Target: MSSYAYESRTYSYSPPYHGSPHISPAQPTSDIDLYMKVQNDARNVVGVPPLSWDNRLAAYAQWWANQRPYDCALQHSRGPYGENIFWGSGGSDWSPAFAAQYWVDEKKWYDYNSNSCAYGKDCGHYTQIVWKSSTRVGCAKVVCYNGRGVFITCNYDPPGNYIGSRPY

Starting binder: QVQLQESGGGLVQPGGSLRLSCAASGLIFDSDIMSWYRQAPGKERELVATTSPSGIVTQYADSVKGRFTISRDNAKNTVSLQMNSLKPEDTAVYYCNLNVNPLGRKGAYWGQGTQVTVSS

The target is an SCP domain-containing protein from quinoa, *Chenopodium quinoa*, and the binder is a nanobody. Where on the target should we look? The site combines helix residues V38, A97, F98, Q101, Y102, D105 and W109, the strand F86 to G88, and loop residues M1, D71 to L74, S89 to S95 and G120 to D122. It is rich in aromatic rings, with several acids and one lysine, K121, among them. Binder residues are numbered straight along the chain, not by an antibody scheme.

Every structure and every outcome here is a computed estimate, and only experiments could confirm it. For the starting binder, the model does not settle on a reliable placement against the target. Each round changes the best design so far, which we call the working design.

## Round 1: I to L at position 33

Position 33 lies in CDR1, the binder's first loop. With the placement unsettled, we can't say what I33 touches. Suppose we make the mutation I to L here: is the result a better binder than the working design?

No, it's probably a poorer one, by prediction, so I33 stays. L33 has no dependable placement either. The two side chains are equally greasy and differ only in shape, so shape may matter, but no contacts are available to test that.

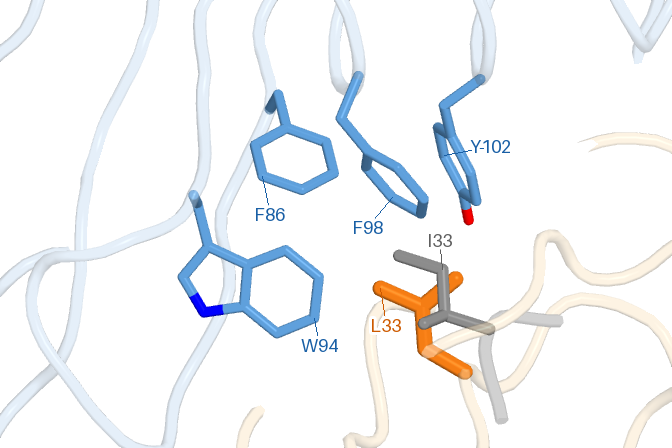
I to L at position 33, with the old side chain in gray, the new one in orange and target residues F86, W94, F98 and Y102 in blue. Each close-up shows one of several predicted models, with close polar atoms joined by dashes; the text counts only contacts that most of the models share.

## Round 2: N to L at position 101

Now to CDR3, the third loop, where N101 has no reliable contacts to report. Does the mutation N to L at position 101 compromise recognition of the target?

No, predicted recognition is about the same, and the working design keeps N101. Yet L101 does get a clear placement, against the target's L74, F86, W87 and Y102. A greasy side chain suits such neighbors, but here the contacts bring no predicted gain.

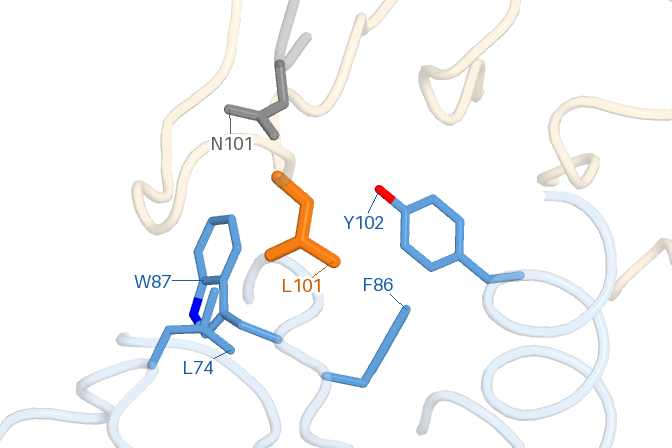
N to L at position 101, with the old binder laid onto the new pose, near target residues L74, F86, W87 and Y102.

## Round 3: N to S at position 101

What if the same asparagine, its contacts still unknown, becomes a small polar residue instead? True or false: with N to S at position 101, the binder no longer binds the target as well as the working design.

False; it is predicted to bind about as well, and N101 remains. S101 only grazes L74, W87 and Y102, as we might expect of so short a side chain. Taken alone, then, neither a greasy nor a small polar residue shifts the prediction here.

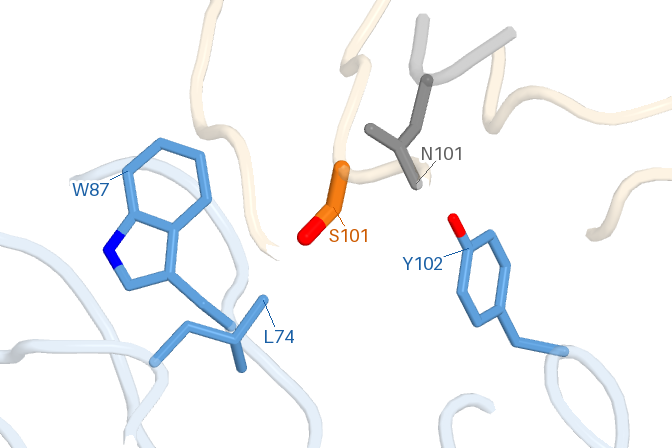
N to S at position 101, with the old binder laid onto the new pose, near target residues L74, W87 and Y102.

## Round 4: S to W at position 52

Position 52 is in CDR2, the second loop, and S52 has no trustworthy contacts yet. After the mutation S to W, how well does this binder bind?

Less well than before, the model predicts, so S52 stays. W52 gains no reliable placement. Tryptophan is far larger than serine, and its bulk may be hard to fit here, though no contacts confirm it.

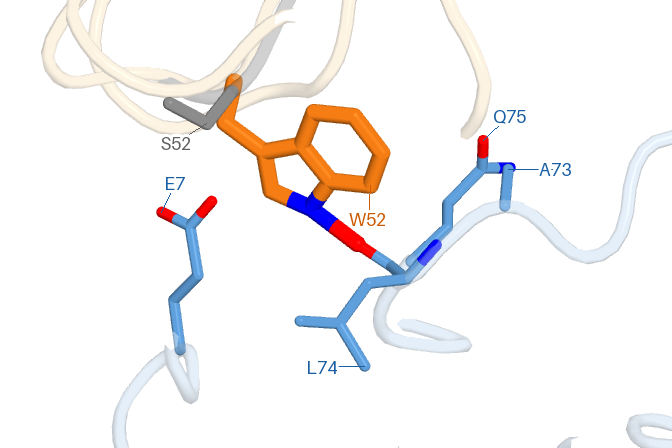
S to W at position 52, with the old binder laid onto the new pose, near target residues E7, A73, L74 and Q75.

## Round 5: V to P at position 100

Back in CDR3, V100 also lacks any dependable contact. Is binding to the target worse or better with V to P at position 100?

Worse, by prediction, and V100 is kept. P100 has no reliable contacts either. Proline stiffens a backbone, so the mutation may disturb the loop's shape rather than a direct contact.

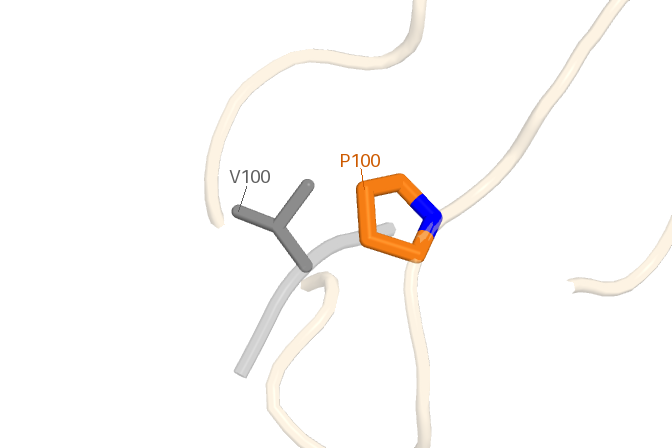
V to P at position 100, where no target residue is close enough to be drawn.

## Round 6: V to S at position 57

V57 belongs to CDR2, and its contacts are unresolved too. I'm curious whether the mutation V to S leaves the target bound more firmly than the working design does. What would you say?

Less firmly, according to the prediction, so V57 stays. No reliable contacts appear for S57. Serine is smaller and more polar than valine, which suggests that this position prefers a greasy side chain.

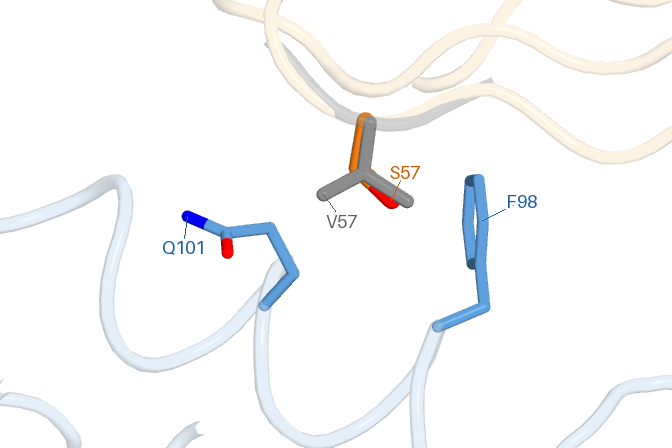
V to S at position 57, near target residues F98 and Q101.

## Round 7: N to F at position 97

N97 sits at the start of CDR3, again with no contacts we can trust. If the mutation is N to F, do we have a better binder than the working design?

No, a poorer one is predicted, and N97 remains. F97 has no settled placement. A large aromatic ring replaces a modest polar side chain, and that change in size or polarity may be unwelcome, but the contacts can't tell us which.

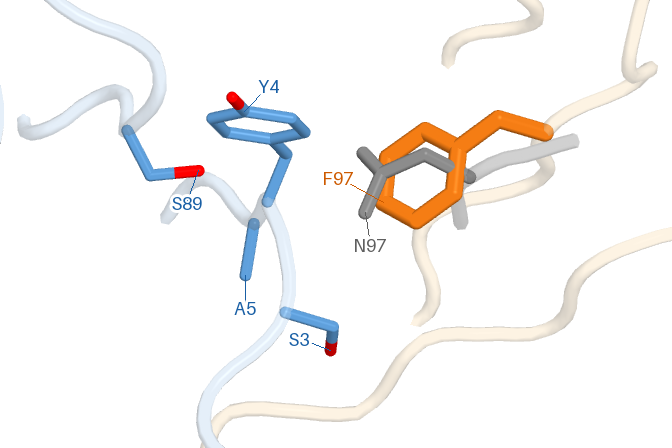
N to F at position 97, near target residues S3, Y4, A5 and S89.

## Round 8: I to L at position 56, V to M at position 57, N to L at position 101

Here three mutations arrive together, two in CDR2 and one in CDR3. None of the three old residues has a reliable contact. Do these mutations, as a set, compromise recognition of the target?

No, recognition is predicted to improve, and the triple mutant becomes the working design. It also has a settled placement. L56 rests against Q101, M57 against A97, F98 and Q101, and L101 against W87 and Y102. More greasy contact may help, but the credit can't be divided: N to L at position 101 made no difference alone, and the other two were never tried alone.

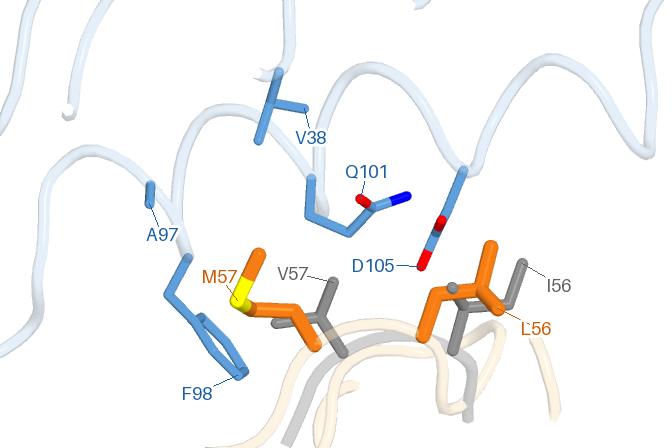
I to L at position 56 and V to M at position 57, near target residues V38, A97, F98, Q101 and D105.

## Round 9: I to Q at position 33

With a settled placement, we can see what I33 does: it nestles among F86, W94, F98 and Y102, all aromatic. True or false: with I to Q at position 33, the binder no longer binds the target as well as the working design.

True; it is predicted to bind far less well, and I33 stays. The reliable placement is lost as well. Glutamine is polar, a likely mismatch for a spot surrounded by aromatic rings.

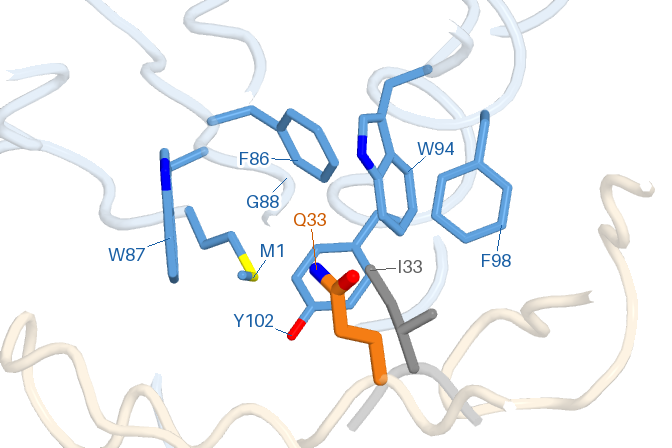
I to Q at position 33, near target residues M1, F86, W87, G88, W94, F98 and Y102.

## Round 10: S to T at position 52

S52 can now be read too: it touches F98 and hydrogen-bonds to D105. After the mutation S to T, how well does this binder bind?

Far better than before, the model predicts, and T52 enters the working design. T52 touches F98 and now Q101. Elsewhere, the binder's D30 trades a salt bridge with the target's K108 for one with K121, L47 gains a backbone-to-backbone hydrogen bond with G91, and N99 gains one to the backbone of W87, while Q59 loses its bond to S95. Threonine keeps serine's hydroxyl and adds a methyl group, which may suit this mixed greasy and polar spot.

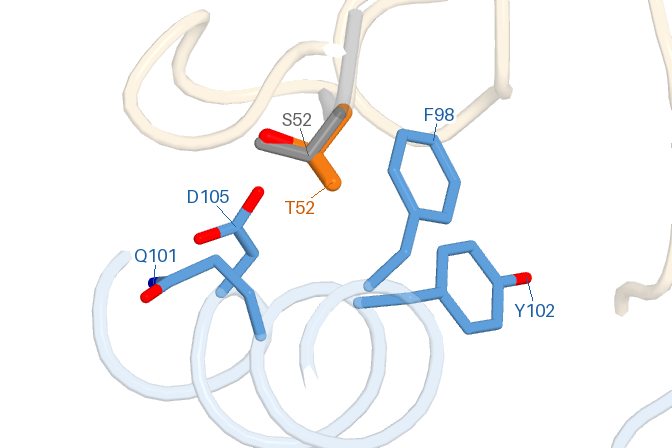
S to T at position 52, near target residues F98, Q101, Y102 and D105.

## Round 11: P to R at position 102

P102, in CDR3, makes only slight contact with the target's D122. Is binding to the target worse or better with P to R at position 102?

Better, by prediction, and R102 joins the working design. Its own contact with D122 is still slight. Nearby, L101 gains a hydrogen bond from its backbone to Y102 and K106 settles against A73, while P53 loses its contact with D105. Arginine's positive charge near the acidic D122 may help, but the contacts don't fully explain the gain.

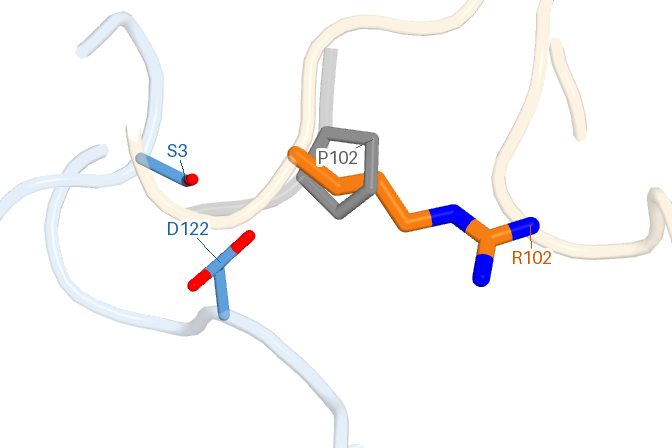
P to R at position 102, near target residues S3 and D122.

## Round 12: T to S at position 50

T50, in CDR2, lies against the aromatic rings of W94 and F98. Does the mutation T to S leave the target bound more firmly than the working design does?

No, about as firmly, as far as the model can tell, so T50 stays. S50 still meets W94 and F98. P53 regains D105 and Q59 now rests against W94 and F98, but Q59 loses its hydrogen bond to the backbone of D93, and L101 its backbone bond to Y102. These gains and losses may roughly cancel.

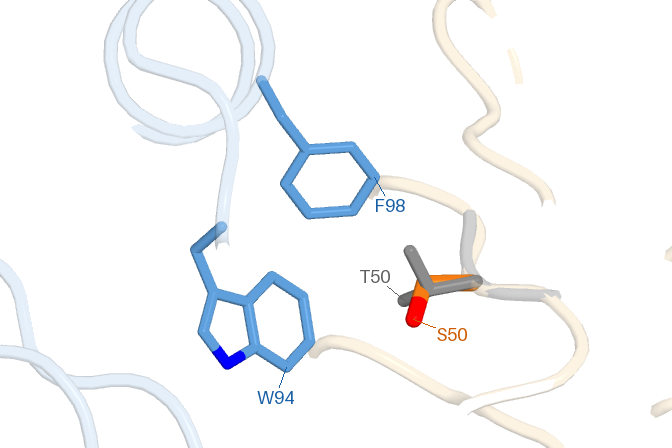
T to S at position 50, near target residues W94 and F98.

## Round 13: I to V at position 33

I33 still sits among F86, W94, F98 and Y102. Would the mutation I to V, a slightly smaller greasy residue, give a better binder than the working design?

No, the two are predicted to be about on par, and I33 is retained. V33 keeps W94, F98 and Y102 but loses F86. P53 and S54 now touch D105, and K106 gains a hydrogen bond to the backbone of C72, though L101 loses its own to Y102. Valine is still greasy, which probably explains why so little changes.

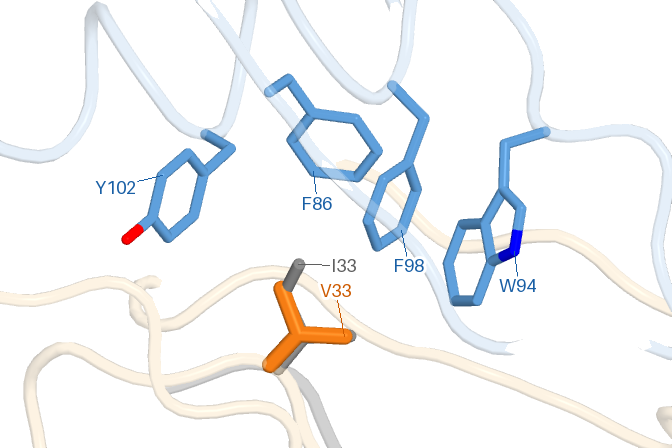
I to V at position 33, near target residues F86, W94, F98 and Y102.

## Round 14: G to Y at position 107

G107, late in CDR3, only brushes W87. Does the mutation G to Y compromise recognition of the target?

No, predicted recognition is roughly unchanged, and G107 stays. For all its size, Y107 also just brushes W87, and the binder's S31 loses its hydrogen bond to W109. The added ring seems to find little to hold.

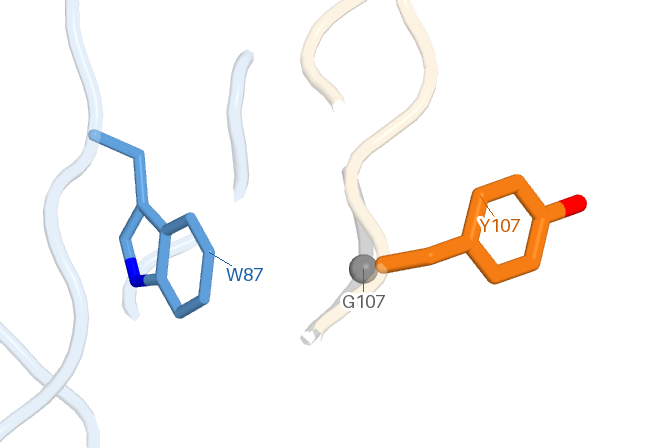
G to Y at position 107, near target residue W87.

## Round 15: T to I at position 50

T50 still lies against W94 and F98. True or false: with T to I at position 50, the binder no longer binds the target as well as the working design.

True; far weaker binding is predicted, and T50 stays. I50 touches the same two rings, so its own contacts don't explain the drop. Around it, L47 loses its backbone bond with G91, L56 its contact with Q101, and Q59 its bond to the backbone of D93. Isoleucine lacks the hydroxyl that threonine and serine share, and is larger than both; either difference may be to blame.

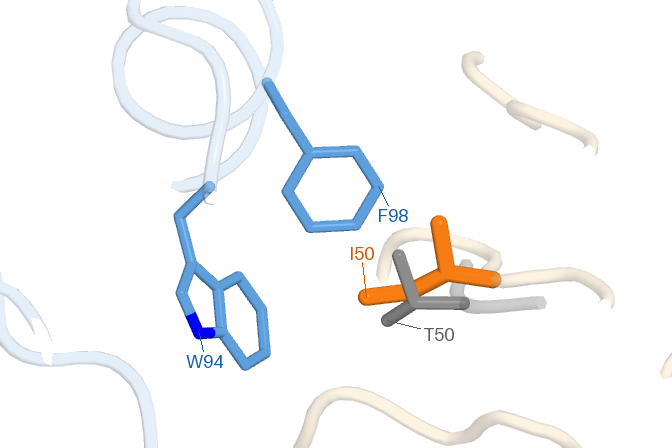
T to I at position 50, near target residues W94 and F98.

## What does this target want from a binder?

The best design overall is the one that emerged from round 11. It carries T52, L56, M57, L101 and R102, and is predicted to bind far better than the starting binder, with a confidently placed interface.

Best design: QVQLQESGGGLVQPGGSLRLSCAASGLIFDSDIMSWYRQAPGKERELVATTTPSGLMTQYADSVKGRFTISRDNAKNTVSLQMNSLKPEDTAVYYCNLNVLRLGRKGAYWGQGTQVTVSS

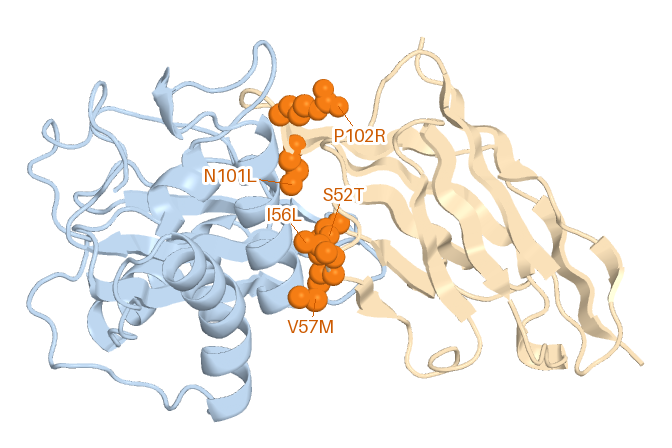
The whole final complex, with the target in pale blue, the binder in pale orange, and the side chains that differ from the start as orange spheres.

So which positions carry the interface? The predictions favor a greasy residue at position 33, among F86, W94, F98 and Y102. Isoleucine and valine look equivalent, leucine probably a little worse, and glutamine much worse.

In CDR2, they favor small side chains with a hydroxyl. At position 52, threonine beats serine, and tryptophan did poorly in the starting binder. At position 50, threonine and serine are on par, while isoleucine is best avoided. Position 57 seems to want a greasy side chain: serine hurt, and methionine reaches A97, F98 and Q101. Its share of the gain remains unknown, as does that of L56, because they arrived together with L101. Leucine at position 101 fits beside W87 and Y102, but showed no benefit alone.

Charge and polarity matter around the edges. D30 pairs with K121, and arginine at position 102 is favored near D122, though for reasons only partly visible. N99 and Q59 hydrogen-bond to the target's backbone, and T52 and S54 to D105; N99, Q59, S54 and D30 were never varied, so their importance is inferred from contacts alone.

What should we avoid? The predictions speak against a polar side chain among the aromatic rings at position 33, proline at position 100 and phenylalanine at position 97. Nor does size help by itself: tyrosine at position 107 adds bulk without a predicted gain.